# Substitutions in a minibinder against a peptidoglycan binding-like domain

The binder covered a patch of helices and loops on a peptidoglycan binding-like domain-containing protein from Micromonosporaceae. This surface combined aromatic side chains, acidic groups and exposed backbone, and the 72-residue minibinder met it with its strands and loops. Every structure and outcome described here was computed, and none was measured.

Target sequence: MLSTILRRLATAAAAGAILVGATLTMASPATAALPYPTCYGKRTAATFPDGALVYVPAVSSTGSTSCDLRMGNYNNEAVKVLQNAINKCNKPQNWAALVVDGDFGQKTKDYLLWAQEIRGTTVDGTYGPLTRDSLFWPLPSGAGCRQLA

Starting binder sequence: MSKELEELLKEAIEELENSDAHHAIIPIKSEEEKKEAEEILKELLKDKPYQFSVVKIKPGYIKVWLAKPGKN

Computed backbone of the complex, before any changes:
Amino acid sequence: MLSTILRRLATAAAAGAILVGATLTMASPATAALPYPTCYGKRTAATFPDGALVYVPAVSSTGSTSCDLRMGNYNNEAVKVLQNAINKCNKPQNWAALVVDGDFGQKTKDYLLWAQEIRGTTVDGTYGPLTRDSLFWPLPSGAGCRQLA
Amino acid sequence: MSKELEELLKEAIEELENSDAHHAIIPIKSEEEKKEAEEILKELLKDKPYQFSVVKIKPGYIKVWLAKPGKN
């Protein structure tokens, strides 16, 4: 009896995680971060600890890195940058790589949710500055993965 | 091999399949049960188009993540 209740609790907690970004979270407080403009390109950013440069999503090659990506962003070069970073630095070893196609669909969202959980940030399946700062980013050399400074 | 754990994982997979859920939280009695869960999931999912990940969370619990087929 009690163990069955505990098992149901574990499933109910998973249902709560489902409700992130789902309609069933209607009573949740608004996640009212100001919407950033959509990312369309990439630019370099410095990493910890030595300032080595990585590519991150940006509004453009010279624009702000304070920008968003979400399901429904298609044919988007910044989505390719995110997908590449997920593949190299922010996915389970045993999961297949995302196709780096610039289409932010359900698979990209599911992989991003996992990455957000592992990196300890808001688990909402959308990319923004909090997620940018929490992910690890691949060095262009292939020498490893770094966090932004 | 824990029959209780296997039953719970079967229930978790059914719930994940029938909802928009991305993970289930599963109680475990030991670290050995985490490895057992991985082996059970490999068998339960071997003929399904899912990938899974088992993530340890604090203490006595794991998260089972399921990656479902779909658009990239």

Each step modified the baseline, meaning the best design so far, and was compared with it. All substitutions were in the binder.

## Step 1: Ala24Met and Phe52Tyr

Ala24Met in the first strand and Phe52Tyr in the second together ranked lower. Ala24 had made no lasting contact, while the backbone of Phe52 had hydrogen-bonded to target Asn94 and Trp95. The variant could not be placed reliably on the target, and neither substitution could be blamed alone.

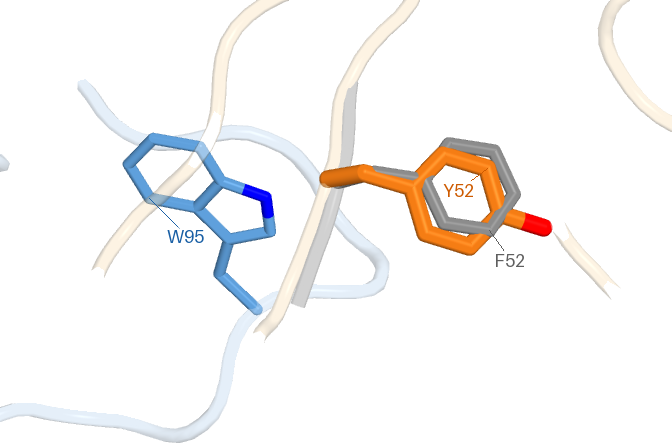
Phe52Tyr beside target Trp95, with the old side chain gray, the new one orange and target residues blue. Only one of the repeated predictions is pictured each time, with dashes for its possible hydrogen bonds; some don't hold up in repeat predictions, and the text doesn't count them.

## Step 2: Ala24Gly and Gln51Leu

Combining Ala24Gly with Gln51Leu ranked far lower and left the binding mode uncertain. In the second strand, Gln51 had rested against target Trp95 and hydrogen-bonded to Tyr111 and the Ala96 backbone. Leucine's side chain cannot form those bonds, though glycine might also have loosened the first strand.

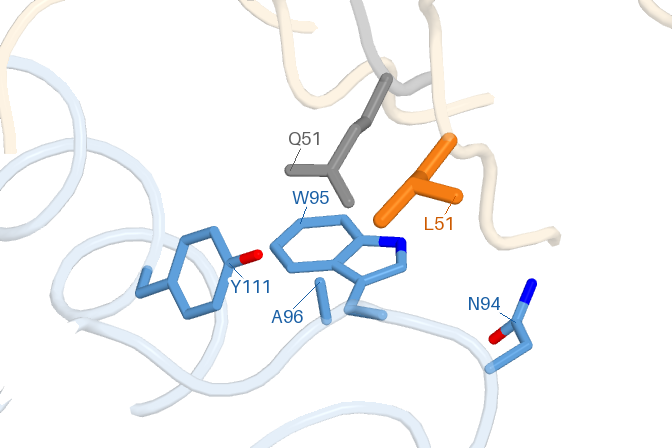
Gln51Leu with target Asn94, Trp95, Ala96 and Tyr111.

## Step 3: His23Glu

His23Glu, in the first strand, ranked far lower. The histidine had lain against target Ala17, and no dependable complex emerged with glutamate. A negative charge may have suited this partly acidic surface poorly, but the old contact alone did not explain the drop.

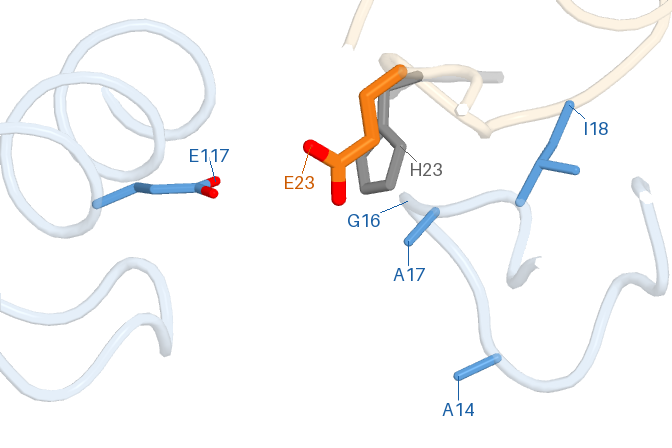
His23Glu with target Ala14, Gly16, Ala17, Ile18 and Glu117.

## Step 4: His22Asn

With His22Asn, the design ranked about the same, so the baseline stayed. This loop residue kept its hydrogen bond to target Asp110 but lost its contact with Leu113, suggesting that the histidine ring's packing contributed little.

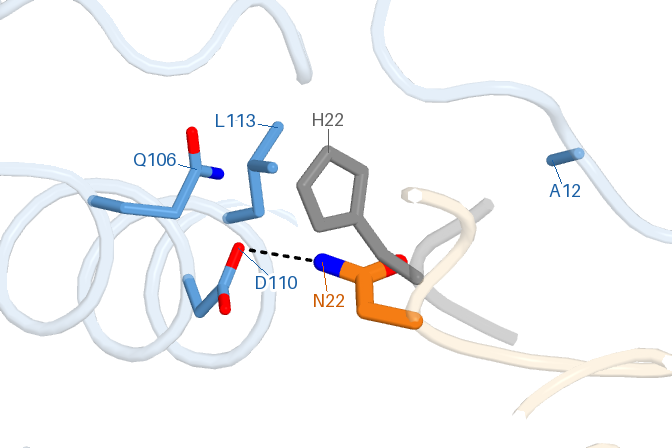
His22Asn with target Ala12, Gln106, Asp110 and Leu113.

## Step 5: Leu8Val

Leu8Val, in the first helix, left the ranking essentially unchanged and was not kept. Leucine had no consistent partner, whereas valine touched target Arg7 as the binder shifted. The added contact brought no evident benefit.

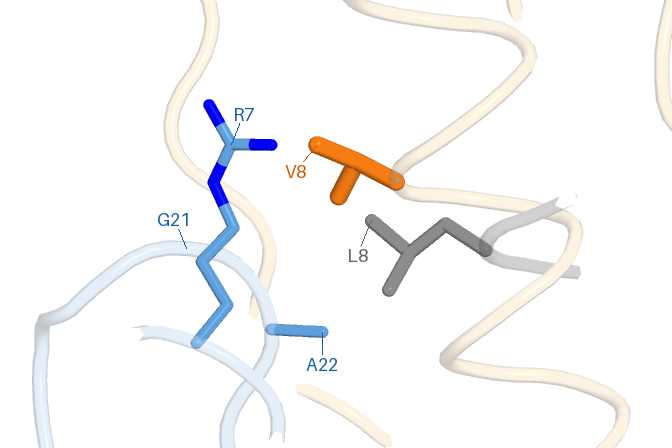
Leu8Val with target Arg7, Gly21 and Ala22.

## Step 6: Lys68Asn

Lys68Asn, in the C-terminal loop, ranked far lower. Lysine had only grazed target Lys107 and Asp110, yet the variant had no trustworthy placement. Such light contacts did not account for the loss, although longer-range attraction to Asp110 might have mattered.

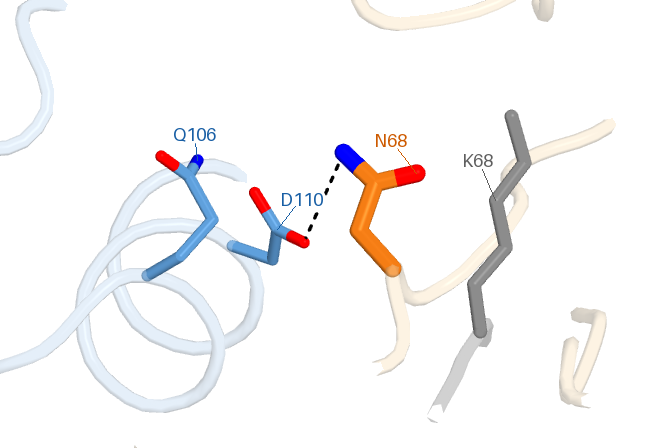
Lys68Asn with target Gln106 and Asp110.

## Step 7: Asn72Leu

At the binder's last residue, Asn72Leu ranked far lower. Asparagine had nestled against target Val99 and Asp101, hydrogen-bonding to the Val99 backbone and to Asp101, while its own backbone bonded to Thr108. With leucine the complex was uncertain, plausibly because a hydrocarbon side chain left polar partners unsatisfied.

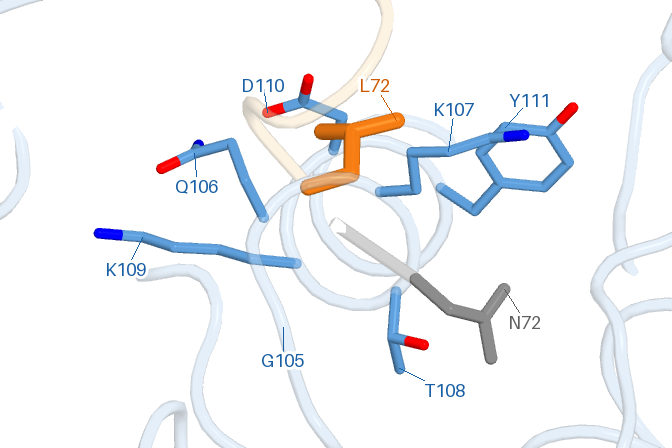
Asn72Leu laid onto the earlier design's pose, with target residues Gly105 through Tyr111.

## Step 8: Ala21Leu and Asn72Asp

The loop substitutions Ala21Leu and Asn72Asp ranked about level with the baseline and were not carried forward. Binder position 21 exchanged target Ile18 for Thr25. Asp72 retained the bonds to target Val99 and Thr108, and added a backbone bond to Gly105 and a salt bridge to Lys107, but sat near the like-charged Asp101. Binder Lys71 also gained a salt bridge to target Asp103. These gains and the repulsion may have cancelled.

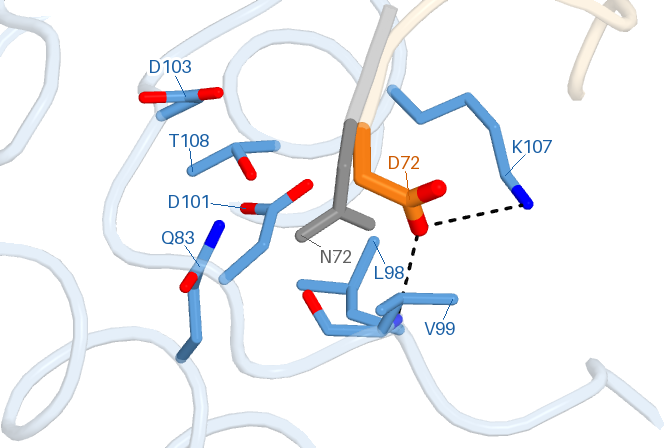
Asn72Asp with target residues including Val99, Asp101, Asp103, Lys107 and Thr108.

## Step 9: Asn72Ser

Asn72Ser ranked lower, and the binder's position became uncertain. Serine can form hydrogen bonds, but it was probably too short to reproduce asparagine's links to target Val99 and Asp101.

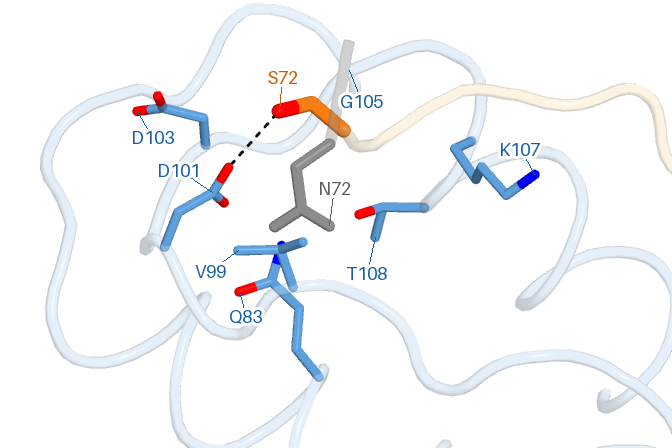
Asn72Ser with target residues including Gln83, Val99, Asp101 and Thr108.

## Step 10: Asn72Trp

The Asn72Trp variant ranked far lower and yielded no reliable complex. A bulky indole likely fitted poorly where the small amide had bonded to target Val99 and Asp101.

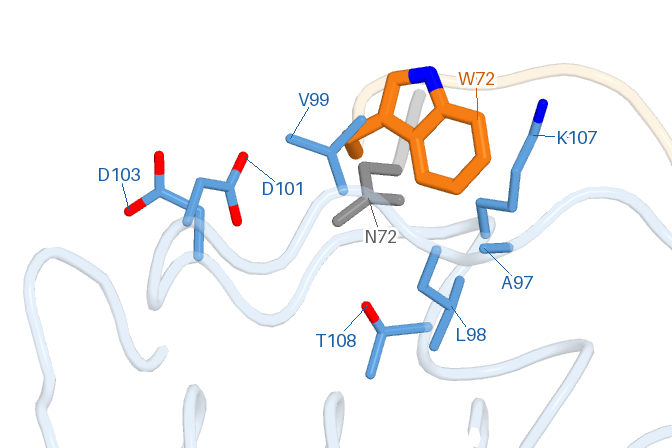
Asn72Trp with target residues including Leu98, Val99, Asp101 and Lys107.

## Step 11: Asn72Thr

Asn72Thr also ranked far lower, again without a convincing placement. Threonine is polar, but it branches close to the backbone and lacks asparagine's reach. The site beside target Val99 seemed to need the shape that asparagine and aspartate share, as well as polarity.

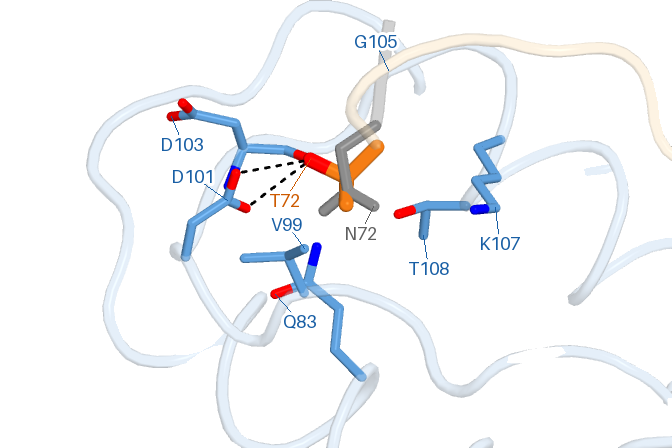
Asn72Thr with target residues including Val99, Asp101, Gly105 and Thr108.

## Step 12: Gly70Ser

Gly70Ser ranked higher and became the baseline. In the C-terminal loop, glycine had only brushed target Lys107, whereas serine settled against Gln106. The binder shifted, and its Trp65 lost contact with target Trp95. Serine may have helped by adding contact surface and restraining a flexible loop.

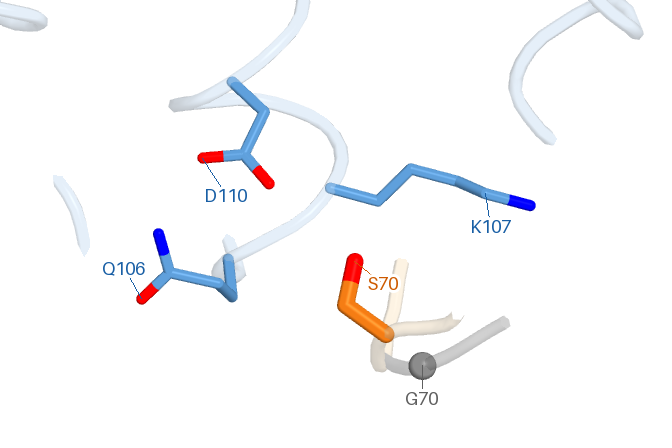
Gly70Ser with target Gln106, Lys107 and Asp110.

## Step 13: Ala67Ile

Ala67Ile, in the third strand, ranked higher and joined Ser70 in the baseline. Both side chains lay against target Trp95, but the larger isoleucine probably covered the aromatic surface more fully. The binder moved again, and its Ser53 lost contact with target Pro92.

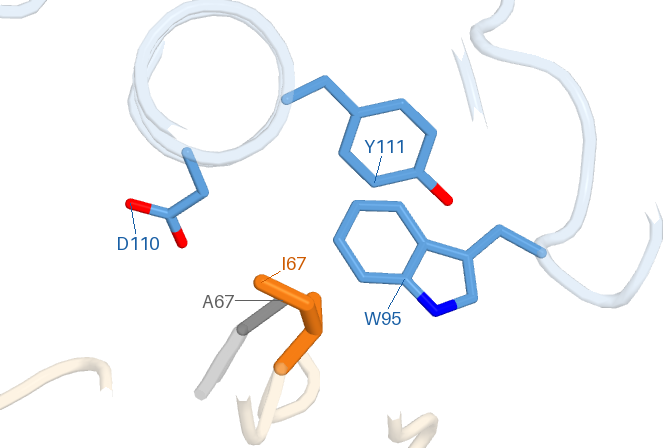
Ala67Ile with target Trp95, Asp110 and Tyr111.

## Step 14: His22Asp and Ile25Met

Together, His22Asp and Ile25Met ranked about the same, and neither was retained. His22 had leaned on target Leu113, while aspartate only skimmed it and nearby alanines. In the first strand, previously unengaged position 25 gained a backbone hydrogen bond to target Ala10. Binder Ile57 reached target Glu117, but binder Lys71 lost its backbone bond to target Gln106, so the changes may have offset one another.

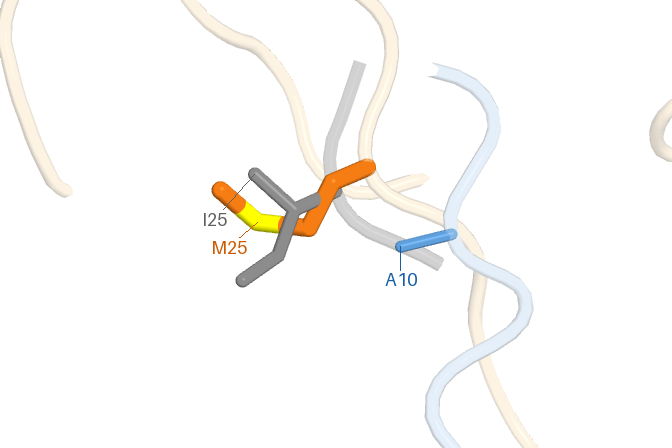
Ile25Met with target Ala10.

## Step 15: Lys63Glu

Lys63Glu ranked far lower. From the third strand, lysine had lain along target Glu117 and formed a salt bridge with it. Reversing the charge presumably turned attraction into repulsion, and the variant could not be positioned with confidence.

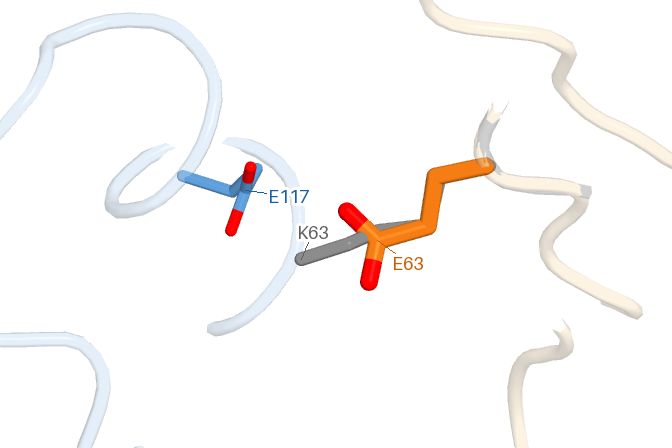
Lys63Glu laid onto the earlier design's pose, with target Glu117.

## Step 16: Gln51Ile

With Gln51Ile, the design ranked far lower and had no well-defined binding mode. Isoleucine might still have covered target Trp95, but could not replace glutamine's hydrogen bonds to Ala96 and Tyr111. Made alone, this substitution supported the inference from step 2 that the amide mattered.

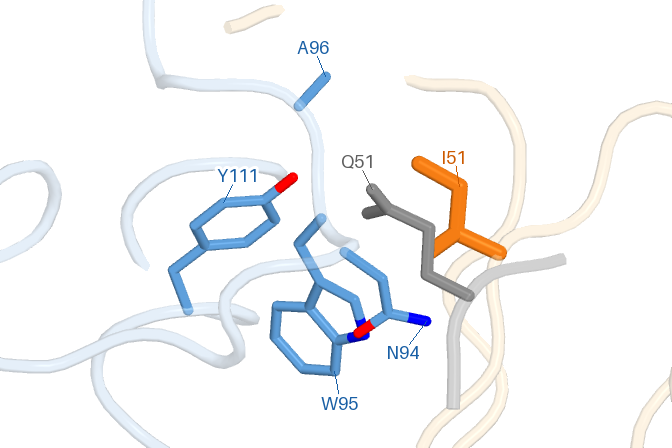
Gln51Ile with target Asn94, Trp95, Ala96 and Tyr111.

## Step 17: Glu11Gln

Glu11Gln made no real difference to the ranking, and the baseline stood. Glutamate in the first helix had touched target Leu6, while glutamine found no regular partner. Both the charge and that contact appeared dispensable.

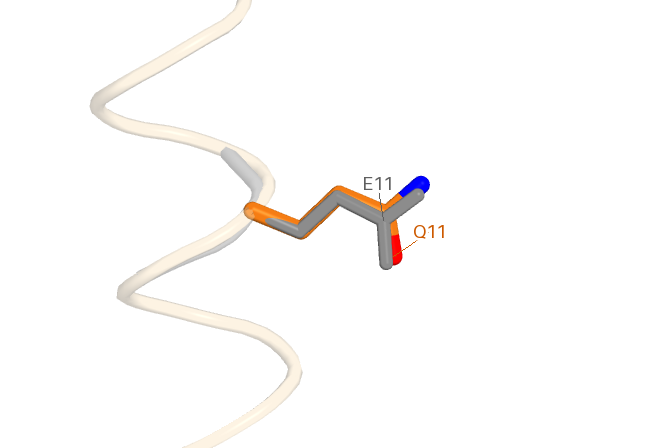
Glu11Gln with the old binder laid onto the new pose and no target residue near enough to draw.

## Step 18: His23Arg and Pro27Gln

His23Arg and Pro27Gln, both in the first strand, ranked far higher and were kept. Neither position had held a steady contact in the preceding baseline. Arg23 formed a salt bridge with target Asp110 and lay against Leu113, while Gln27 just reached target Ala17. As the binder shifted, its His22 moved from target Leu113 to Gln106, its Ser53 regained target Pro92, and its Val55 met target Trp114.

The salt bridge offered an explanation consistent with glutamate's poor showing at the same position. However, removing proline might also have relaxed the strand, so neither substitution earned sole credit.

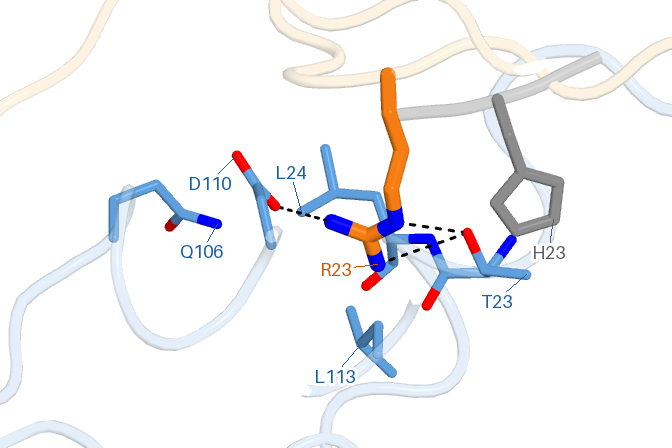
His23Arg with the old binder laid onto the new pose, showing target Thr23, Leu24, Gln106, Asp110 and Leu113.

## The design with His23Arg, Pro27Gln, Ala67Ile and Gly70Ser

The best design overall carried these four substitutions. It ranked far higher than the start, and its interface was predicted with confidence.

Final binder sequence: MSKELEELLKEAIEELENSDAHRAIIQIKSEEEKKEAEEILKELLKDKPYQFSVVKIKPGYIKVWLIKPSKN

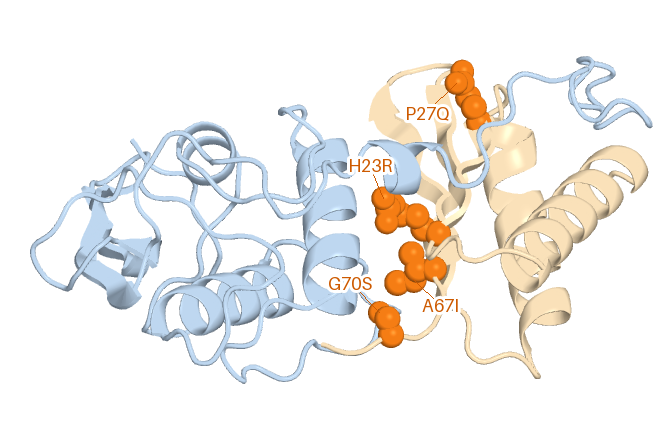
The whole final complex, with the target pale blue, the binder pale orange and side chains that differ from the start as orange spheres.

## What this target wanted from a binder

The predictions favored hydrophobic strand residues over the target's aromatic patch. Binder Trp65 covered target Trp95, Leu113 and Trp114, binder Val55 met target Trp114 and Ile118, and binder Ser53 added a hydrogen bond to target Trp114, though none of these three was varied. At binder position 67, isoleucine suited target Trp95 and Tyr111 better than alanine.

Around that patch, the models favored specific polar side chains on the binder: glutamine at 51, serine over glycine at 70, and asparagine at 72, where aspartate was tolerated alongside Ala21Leu. They also favored positive charges facing the target's acidic residues, with Lys63 opposite Glu117 and Arg23, introduced with Gln27, opposite Asp110. Keeping binder Lys68 was preferred for less clear reasons.

The binder changes to avoid, by these predictions, were glutamate at 23 or 63, aliphatic residues at 51, and hydrophobic or short hydroxyl-bearing side chains at 72.